Target, an RNA-binding protein from Caballeronia choica: MADLWMGNVEPGTTDEEIKEFLIKYGFPPFDAIEHIEGDGSRPAVLLTFAGVGPEALRHLQPRVHDMFWKNHKINVQVMKDRSE

Starting antibody Fv, its heavy (HC) and light (LC) chains each numbered sequentially: VH: QVQLQESGPGLVKPSQTLSLTCSFSGFSLSSVGNSLGWIRQPSGKGLEWLAHIPWDDDKIYNPSLKSRLTISKDTSKNQVSLKITSVTAADTAVYFCARIVVYFLLIDDWGQGTLVTVSS VL: DIQMTQSTSSLSASVGDRVTITCRASQDIGLFLSWYQQKPGKAVKLLIYYANNLQSGVPSRFSGSGSGTDYTLTISSLQQEDFATYFCLQSDSMQFTFGQGTKLEIK

The two are predicted to dock like this:
């Protein structure tokens, strides 16, 4: 299980658009999504992948990090550890 | 039940264009995450990936062969085609059609292959 | 360009043996490695994906392991039907690269 943070996503982007974009670049379908609005100027999502560990996401992350998508340069980060 | 069937000319003369067609069933190439590609194997040798074409038509080619390859799809006929220009004896191989699942980039179904011989 | 090396081109073993087949990548491929079985006259078959996940319908005597650059396929108790050539494939680069293959011959 591993989490991916994706920042600077265009407001109004649907969950399915995010899923399809990531699949195109080799990510498996995420299993959960949480929207993180902050102050609303730089919305983000937290994505949970049940079937993979952080090392897989670290190899995929450079494919999409700093990519220009839906009029924004997106910021993609692999979350360090999932504490229980 | 994914099914993949290659069709090709069997014999092609050097310098000509080799054309291959894959007819498929059991999945939709319009569905997100599906891709269909070509791999070849010369007799007694290893496997070489050539190209694949995903649902969104954003084609990916083996860079060492890219100038000679064209991949295309016809979703109304459930077919994918590959052309290889300017063939030589080095292009003699069994050619496989294969389904690629774009997430994890794995090849989960392969056709039986079709032999193409390049000979004068 | 990522190169995949299977250092053993041919391996002989007896039914019941534990067999390992190795594959080395020229760089860290992040578990994006799969294993394939090729038998004469049959379609190539996916065995293992994402380094250690068993494909549906594949016998449990097959397993995969490894990380970084070094990966192995293990057959825990070799059966007569396991005579085949085994290929690894890296898929980390969006460009697929196969190992050269290891032919497993049953003694």
């Amino acid at each position: 299980m591993a989490d991916l943070w994706m920042g600077n996503v265009e407001p109004g982007t649907t969950d399915e658009e995010i899923k399809e974009f990531l699949i195109k670049y080799g990510f498996p379908p995420f299993d959960a999504i949480e929207h993180i609005e902050g102050d609303g100027s730089r919305p983000a999502v937290l994505l949970t992948f049940a079937g993979v560990g952080p090392e897989a996401l670290r190899h995929l992350q450079p494919r999409v990090h700093d990519m220009f998508w839906k009029n924004h340069k997106i910021n993609v980060q692999v979350m360090k550890d999932r504490s229980e | 039940q994914v099914q993949l069937q290659e069709s090709g000319p069997g014999l092609v003369k050097p310098s000509q264009t080799l054309s291959l067609t894959c007819s498929f069933s059991g999945f939709s190439l319009s569905s997100v995450g599906n891709s269909l590609g070509w791999i070849r194997q010369p007799s007694g040798k290893g496997l070489e990936w050539l190209a694949h074409i995903p649902w969104d038509d954003d084609k990916i080619y083996n860079p060492s062969l890219k100038s000679r390859l064209t991949i295309s799809k016809d979703t109304s006929k459930n077919q994918v085609s590959l052309k290889i220009t300017s063939v030589t004896a080095a292009d003699t191989a069994v050619y496989f059609c294969a389904r690629i699942v774009v997430y994890f980039l794995l090849i989960d179904d392969w056709g039986q292959g079709t032999l193409v011989t390049v000979s004068s | 360009d990522i190169q995949m090396t299977q250092s053993t081109s041919s391996l002989s073993a007896s039914v019941g043996d534990r067999v390992t087949i190795t594959c080395r990548a020229s760089q860290d491929i992040g578990l994006f490695l799969s294993w394939y079985q090729q038998k004469p006259g049959k379609a190539v078959k996916l065995l293992i994906y994402y380094a250690n996940n068993l494909q549906s319908g594949v016998p449990s005597r097959f397993s995969g392991s490894g990380s970084g650059t070094d990966y192995t396929l293990t057959i825990s108790s070799l059966q007569q039907e396991d005579f085949a050539t085994y290929f690894c494939l890296q898929s980390d680069s969006m460009q697929f690269t196969f190992g050269q293959g290891t032919k497993l011959e049953i003694k």

All structures and effects on binding described here come from computational prediction, not from laboratory measurement.

What happens when LC changes from L to F at position 31 and from D to N at position 92?

Result: The pair is predicted to be neutral, so the starting design stays. LC F31 rests against target E55, as the leucine does. LC N92 gives up the aspartate's salt bridge and backbone hydrogen bond to target R63, and the contacts do not explain why this loss is tolerated.

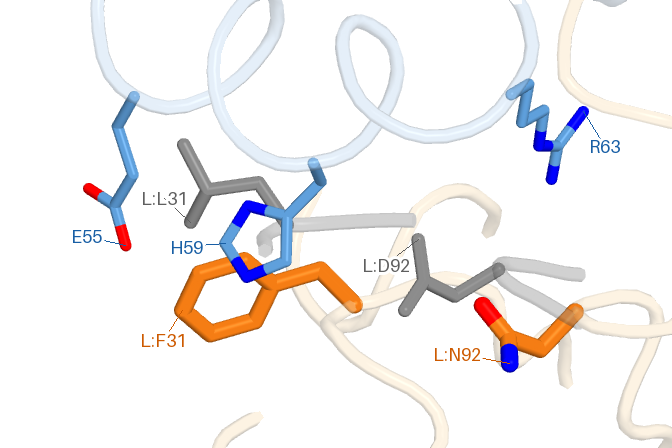
LC L to F at 31 and D to N at 92, with old side chains gray, new ones orange, and target E55, H59 and R63 blue. Dashes in these pictures mark polar contacts in a single prediction; a bond that most other predictions lack is treated as absent in the text.

How does a mutant fare with two HC changes, G to Y at position 33 and Y to L at position 103?

Result: It is predicted to be deleterious and is dropped. In the starting design, HC G33 grazes target I23, while HC Y103 lies against the target loop at F27, P28 and P29. The mutant cannot be placed reliably on the target, so its contacts are unknown and neither change can be singled out.

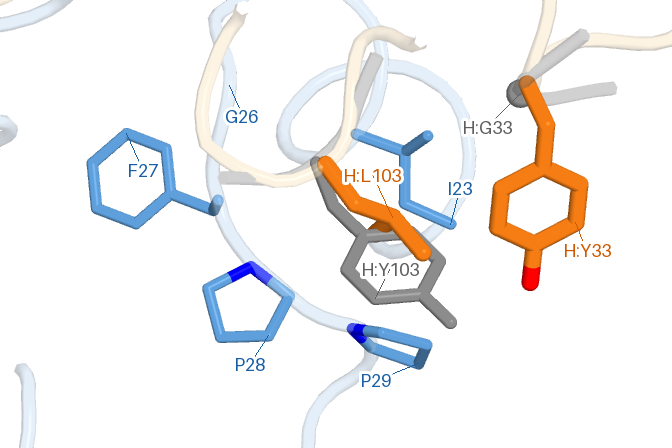
HC G to Y at 33 and Y to L at 103, near target I23, F27, P28 and P29.

What about HC Y to S at position 103 and L to E at position 105, together with LC N to R at position 53?

Result: The combination is predicted to be beneficial and becomes the best design so far. HC S103 trades the tyrosine's loop packing for a hydrogen bond to the backbone of target F27. HC E105 forms a salt bridge with target R63, which the leucine hardly reaches. LC R53 hydrogen bonds to the backbone of target G51, whereas the shorter asparagine has no stable contact. Together, these polar links may outweigh a lost backbone hydrogen bond between HC F104 and target G26.

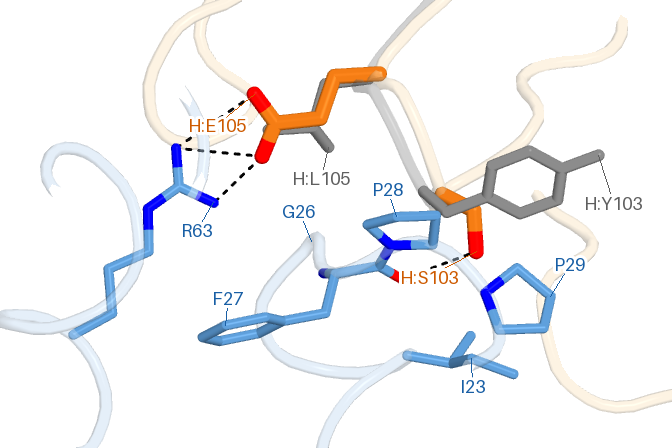
HC Y to S at 103 and L to E at 105, with target F27, P28, P29 and R63.

What follows from HC V to S at position 32 and D to R at position 56, plus LC D to P at position 28?

Result: This mutant is predicted to be strongly deleterious, with no dependable placement on the target. It removes the valine that packs against target E20 and I23, the HC aspartate paired with target K24, and the LC aspartate near the like-charged target E55. Arginine facing K24 is a plausible source of repulsion, though any of the changes could contribute.

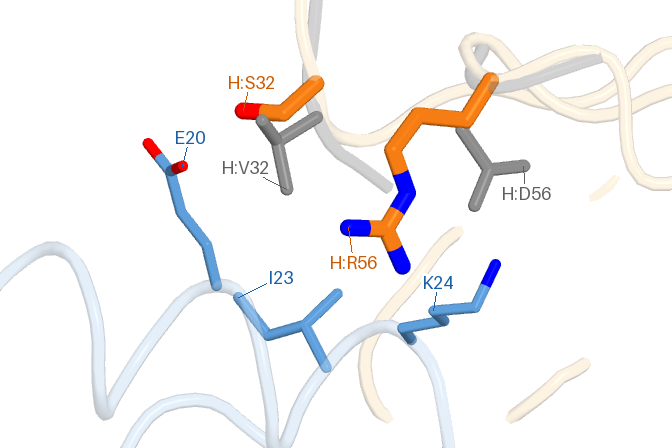
HC V to S at 32 and D to R at 56, overlaid on the earlier pose beside target E20, I23 and K24.

What does HC G to Y at position 33 do alone?

Result: By itself, the change is predicted to be neutral, and it is not kept. The ring packs against target I23, which glycine only brushes. HC D56 and D58 close in on target K24, and the LC S91 backbone bonds to target R63. These gains may be offset as HC W55 leaves K24 and LC D92 loses its salt bridge to R63.

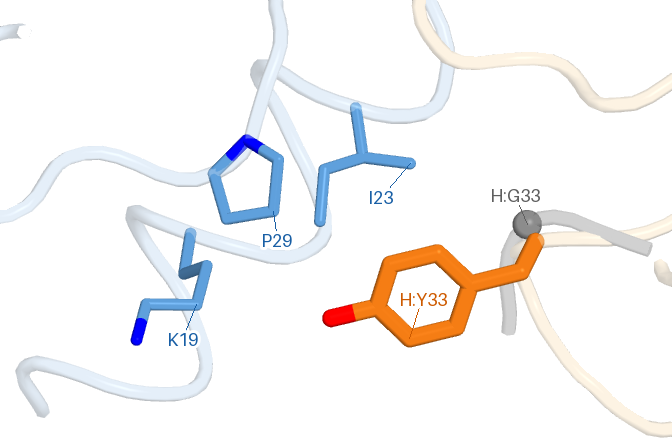
HC G to Y at 33, with target K19, I23 and P29.

And if HC G to Y at position 33 comes with LC L to I at position 31?

Result: The pair is predicted to be strongly beneficial, and both changes are carried forward. HC Y33 again meets target I23, while LC position 31 moves its packing from target E55 to A56. Since the tyrosine alone makes little difference, the isoleucine appears decisive, at least alongside it. Its branched, nonpolar side chain may fit better against alanine than against glutamate. The gain comes even though HC S103 loses its hydrogen bond to target F27.

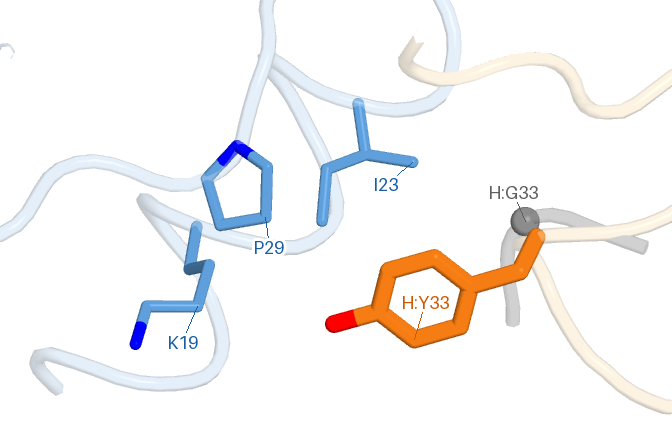
HC G to Y at 33 in the double mutant, beside target K19, I23 and P29.

How does LC D to A at position 92 affect the design?

Result: Alanine is predicted to be deleterious, so the aspartate stays. The backbone hydrogen bond to target R63 survives, but the packing and hydrogen bond with target H59 are lost, suggesting that a polar side chain matters here. The earlier, tolerated asparagine is also polar, and that mutant derives from a design without this H59 bond.

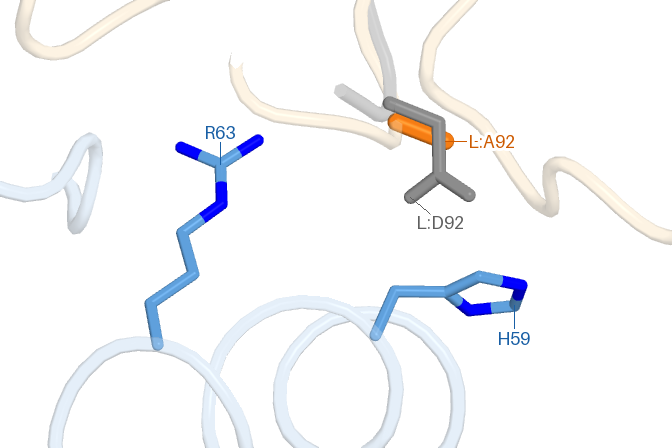
LC D to A at 92, with target H59 and R63.

What is the effect of LC I to W at position 29?

Result: It is predicted to be severely deleterious, and the mutant's position on the target is uncertain. LC I29 scarcely touches target H59, so lost contact is an unlikely cause. This position usually points into the antibody and supports its loop, which a bulky tryptophan may distort.

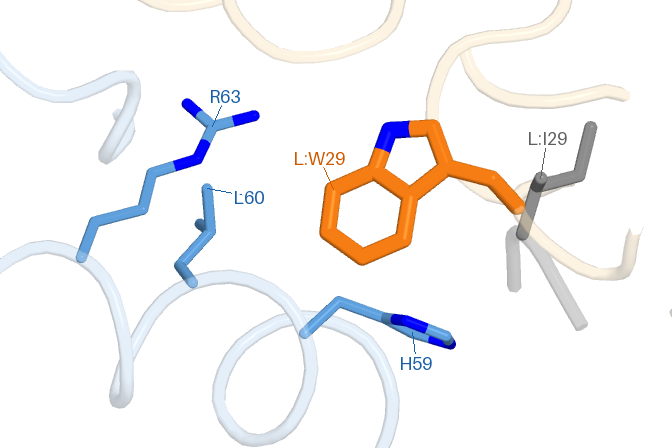
LC I to W at 29, near target H59, L60 and R63.

What if HC changes from D to N at position 56?

Result: The swap is predicted to be strongly deleterious and leaves no trustworthy model of the complex. HC D56 packs against target K24 and forms a salt bridge with it. Asparagine is nearly the same size but uncharged, so the negative charge is probably what counts. That reading also fits the earlier mutant with arginine here.

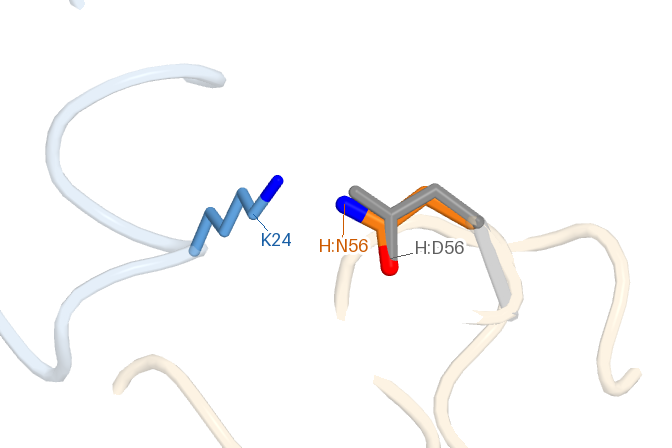
HC D to N at 56, overlaid on the earlier pose beside target K24.

Where does HC V to K at position 102 lead?

Result: Lysine is predicted to be beneficial and joins the best design so far. The valine packs against target K24, whereas the lysine brings its positive charge close to target R63. Such a pairing is normally unfavorable, and HC S103 also loses contact with target I23, so these contacts do not explain the gain.

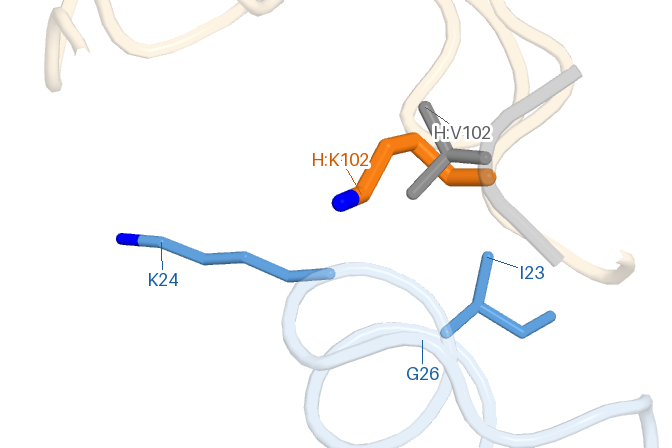
HC V to K at 102, with target I23, K24 and G26.

What comes of HC P to L at position 54?

Result: This change is predicted to be beneficial and is kept. Proline makes no lasting contact with the target, but leucine packs against target K24. It probably covers the hydrocarbon stem of that lysine, complementing HC D56 and D58 at the charged tip.

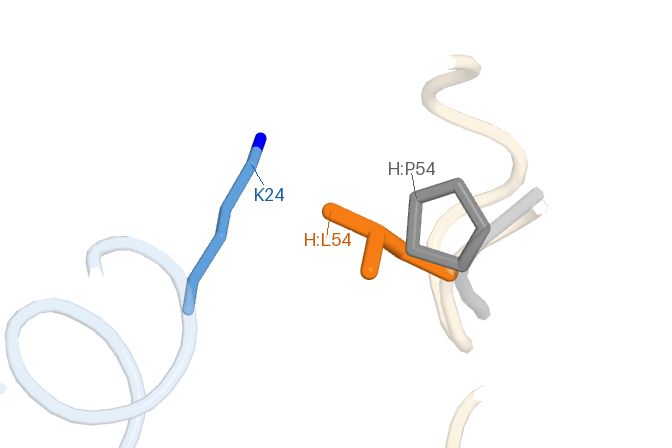
HC P to L at 54, next to target K24.

How do LC G to S at position 30 and Q to P at position 95 perform together?

Result: They are predicted to be deleterious and are set aside. LC S30 packs against target H59, which glycine only skims, and neither residue at LC position 95 has a stable target contact. Next door, LC M94 loses its packing on target R63. Proline may reshape that loop, but its effect cannot be separated from the serine's.

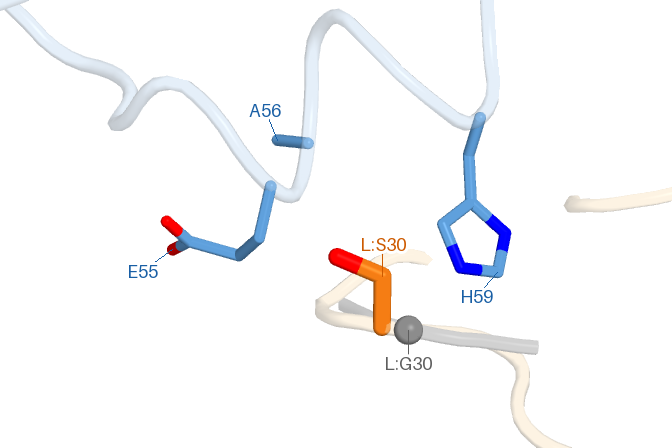
LC G to S at 30, with target E55, A56 and H59.

What if HC I to F at position 107 accompanies LC G to S at position 30 and Q to P at position 95?

Result: The triple mutant is predicted to be neutral, leaving the best design so far in place. LC S30 again meets target H59, while HC position 107 and LC position 95 have no steady contact before or after. Phenylalanine seems to offset the cost of the LC pair indirectly, perhaps through the added packing of HC F104 on target P29 and LC Y50 on target P28.

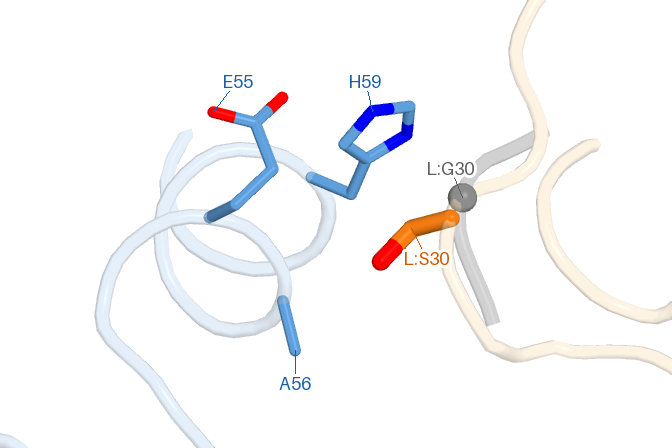
LC G to S at 30 in the triple mutant, near target E55, A56 and H59.

What happens with HC V to A at position 32 and S to G at position 103, plus LC F to Y at position 32?

Result: The set is predicted to be strongly deleterious. HC A32 keeps target E20 but loses I23, and HC G103 also gives up packing on I23. LC Y32 holds target H59 and L60 but loses A56. The salt bridge from HC E105 to target R63 disappears too. Thinner nonpolar packing and the lost charge pair may share the blame.

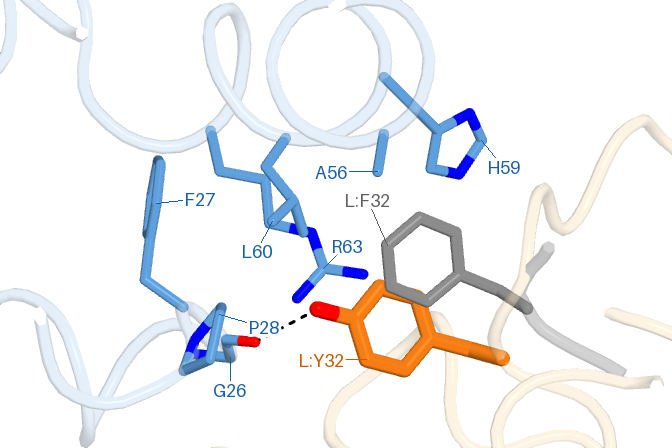
LC F to Y at 32, with target A56, H59, L60 and R63.

How does the design respond to three LC changes, G to S at position 30, S to T at position 91 and M to L at position 94?

Result: Their net effect is predicted to be neutral, and none is kept. LC S30 adds packing on target H59. LC T91 preserves the backbone hydrogen bond to target R63, and LC L94 lies against R63 as methionine does, so these similar side chains seem to fill the same roles.

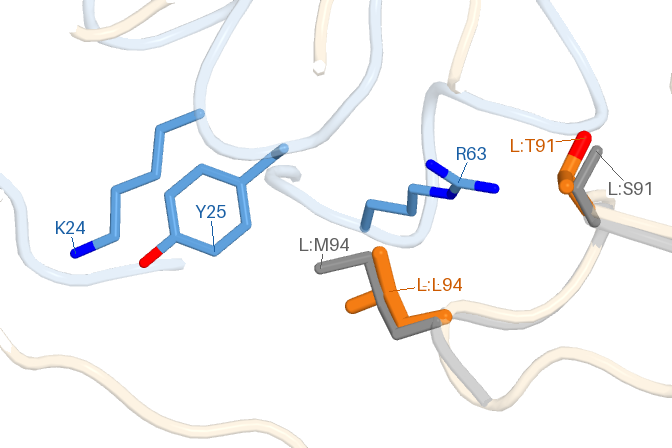
LC S to T at 91 and M to L at 94, with target K24, Y25 and R63.

What about HC L to F at position 54 with LC S to F at position 93?

Result: This mutant is predicted to be deleterious. HC F54 still packs against target K24, and LC F93, like the serine, only grazes target R63. Nearby, LC D92 exchanges its backbone hydrogen bond to R63 for a salt bridge. Either ring may be too bulky for its loop, but the contacts give no clear cause.

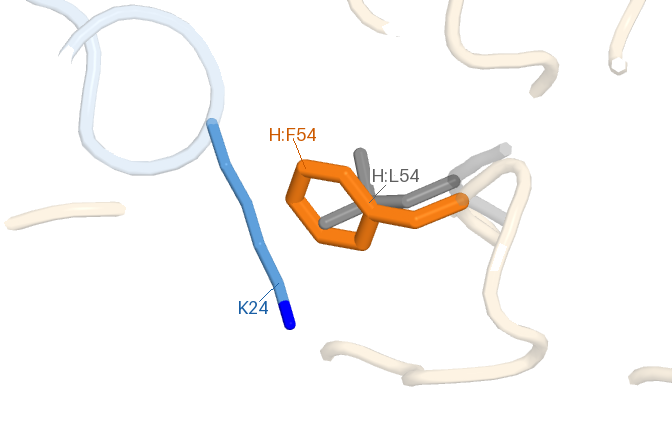
HC L to F at 54, beside target K24.

Which design comes out best overall?

It is the one reached with HC P to L at position 54. It also carries HC Y33, K102, S103 and E105, along with LC I31 and R53. Its interface is modelled with confidence, and it is predicted to bind far better than the starting design.

Its sequence: VH: QVQLQESGPGLVKPSQTLSLTCSFSGFSLSSVYNSLGWIRQPSGKGLEWLAHILWDDDKIYNPSLKSRLTISKDTSKNQVSLKITSVTAADTAVYFCARIVKSFELIDDWGQGTLVTVSS VL: DIQMTQSTSSLSASVGDRVTITCRASQDIGIFLSWYQQKPGKAVKLLIYYANRLQSGVPSRFSGSGSGTDYTLTISSLQQEDFATYFCLQSDSMQFTFGQGTKLEIK

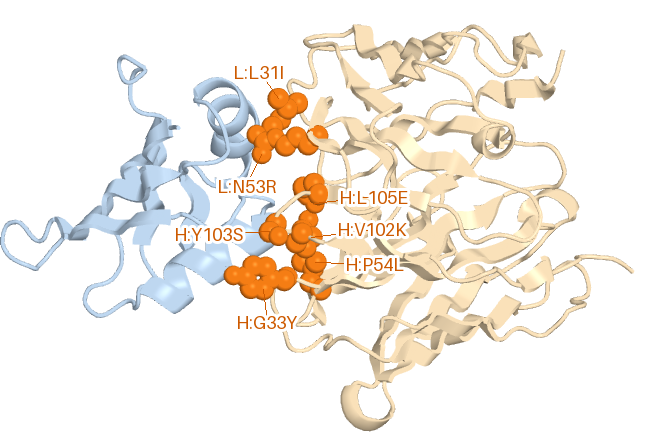
The final complex, with the target pale blue, the binder pale orange, and side chains that differ from the start as orange spheres.

What does this target want from a binder?

The predictions favor surrounding target K24 and R63 with acidic and nonpolar partners. K24 takes salt bridges from HC D56 and D58, with the clearest evidence for D56, and packing from a leucine at HC position 54. R63 takes a salt bridge from HC E105, backbone hydrogen bonds from LC S91 and D92, and packing from methionine or leucine at LC position 94. LC position 92 also calls for a polar side chain that can bond to target H59.

Along the target's helices, the favored design sets HC V32 and Y33 against I23, LC I31 against A56, and LC F32 across A56, H59 and L60. Lysine is preferred to valine at HC position 102 and touches target I23 in the final complex, though the reason for that preference is unclear. HC S103, HC E105 and LC R53, which reaches the backbone of target G51, are supported as a group.

The predictions argue against removing the charge at HC position 56, cutting LC position 92 back to alanine, or placing tryptophan at LC position 29. They also disfavor shrinking HC positions 32 and 103 while adding a hydroxyl to LC F32.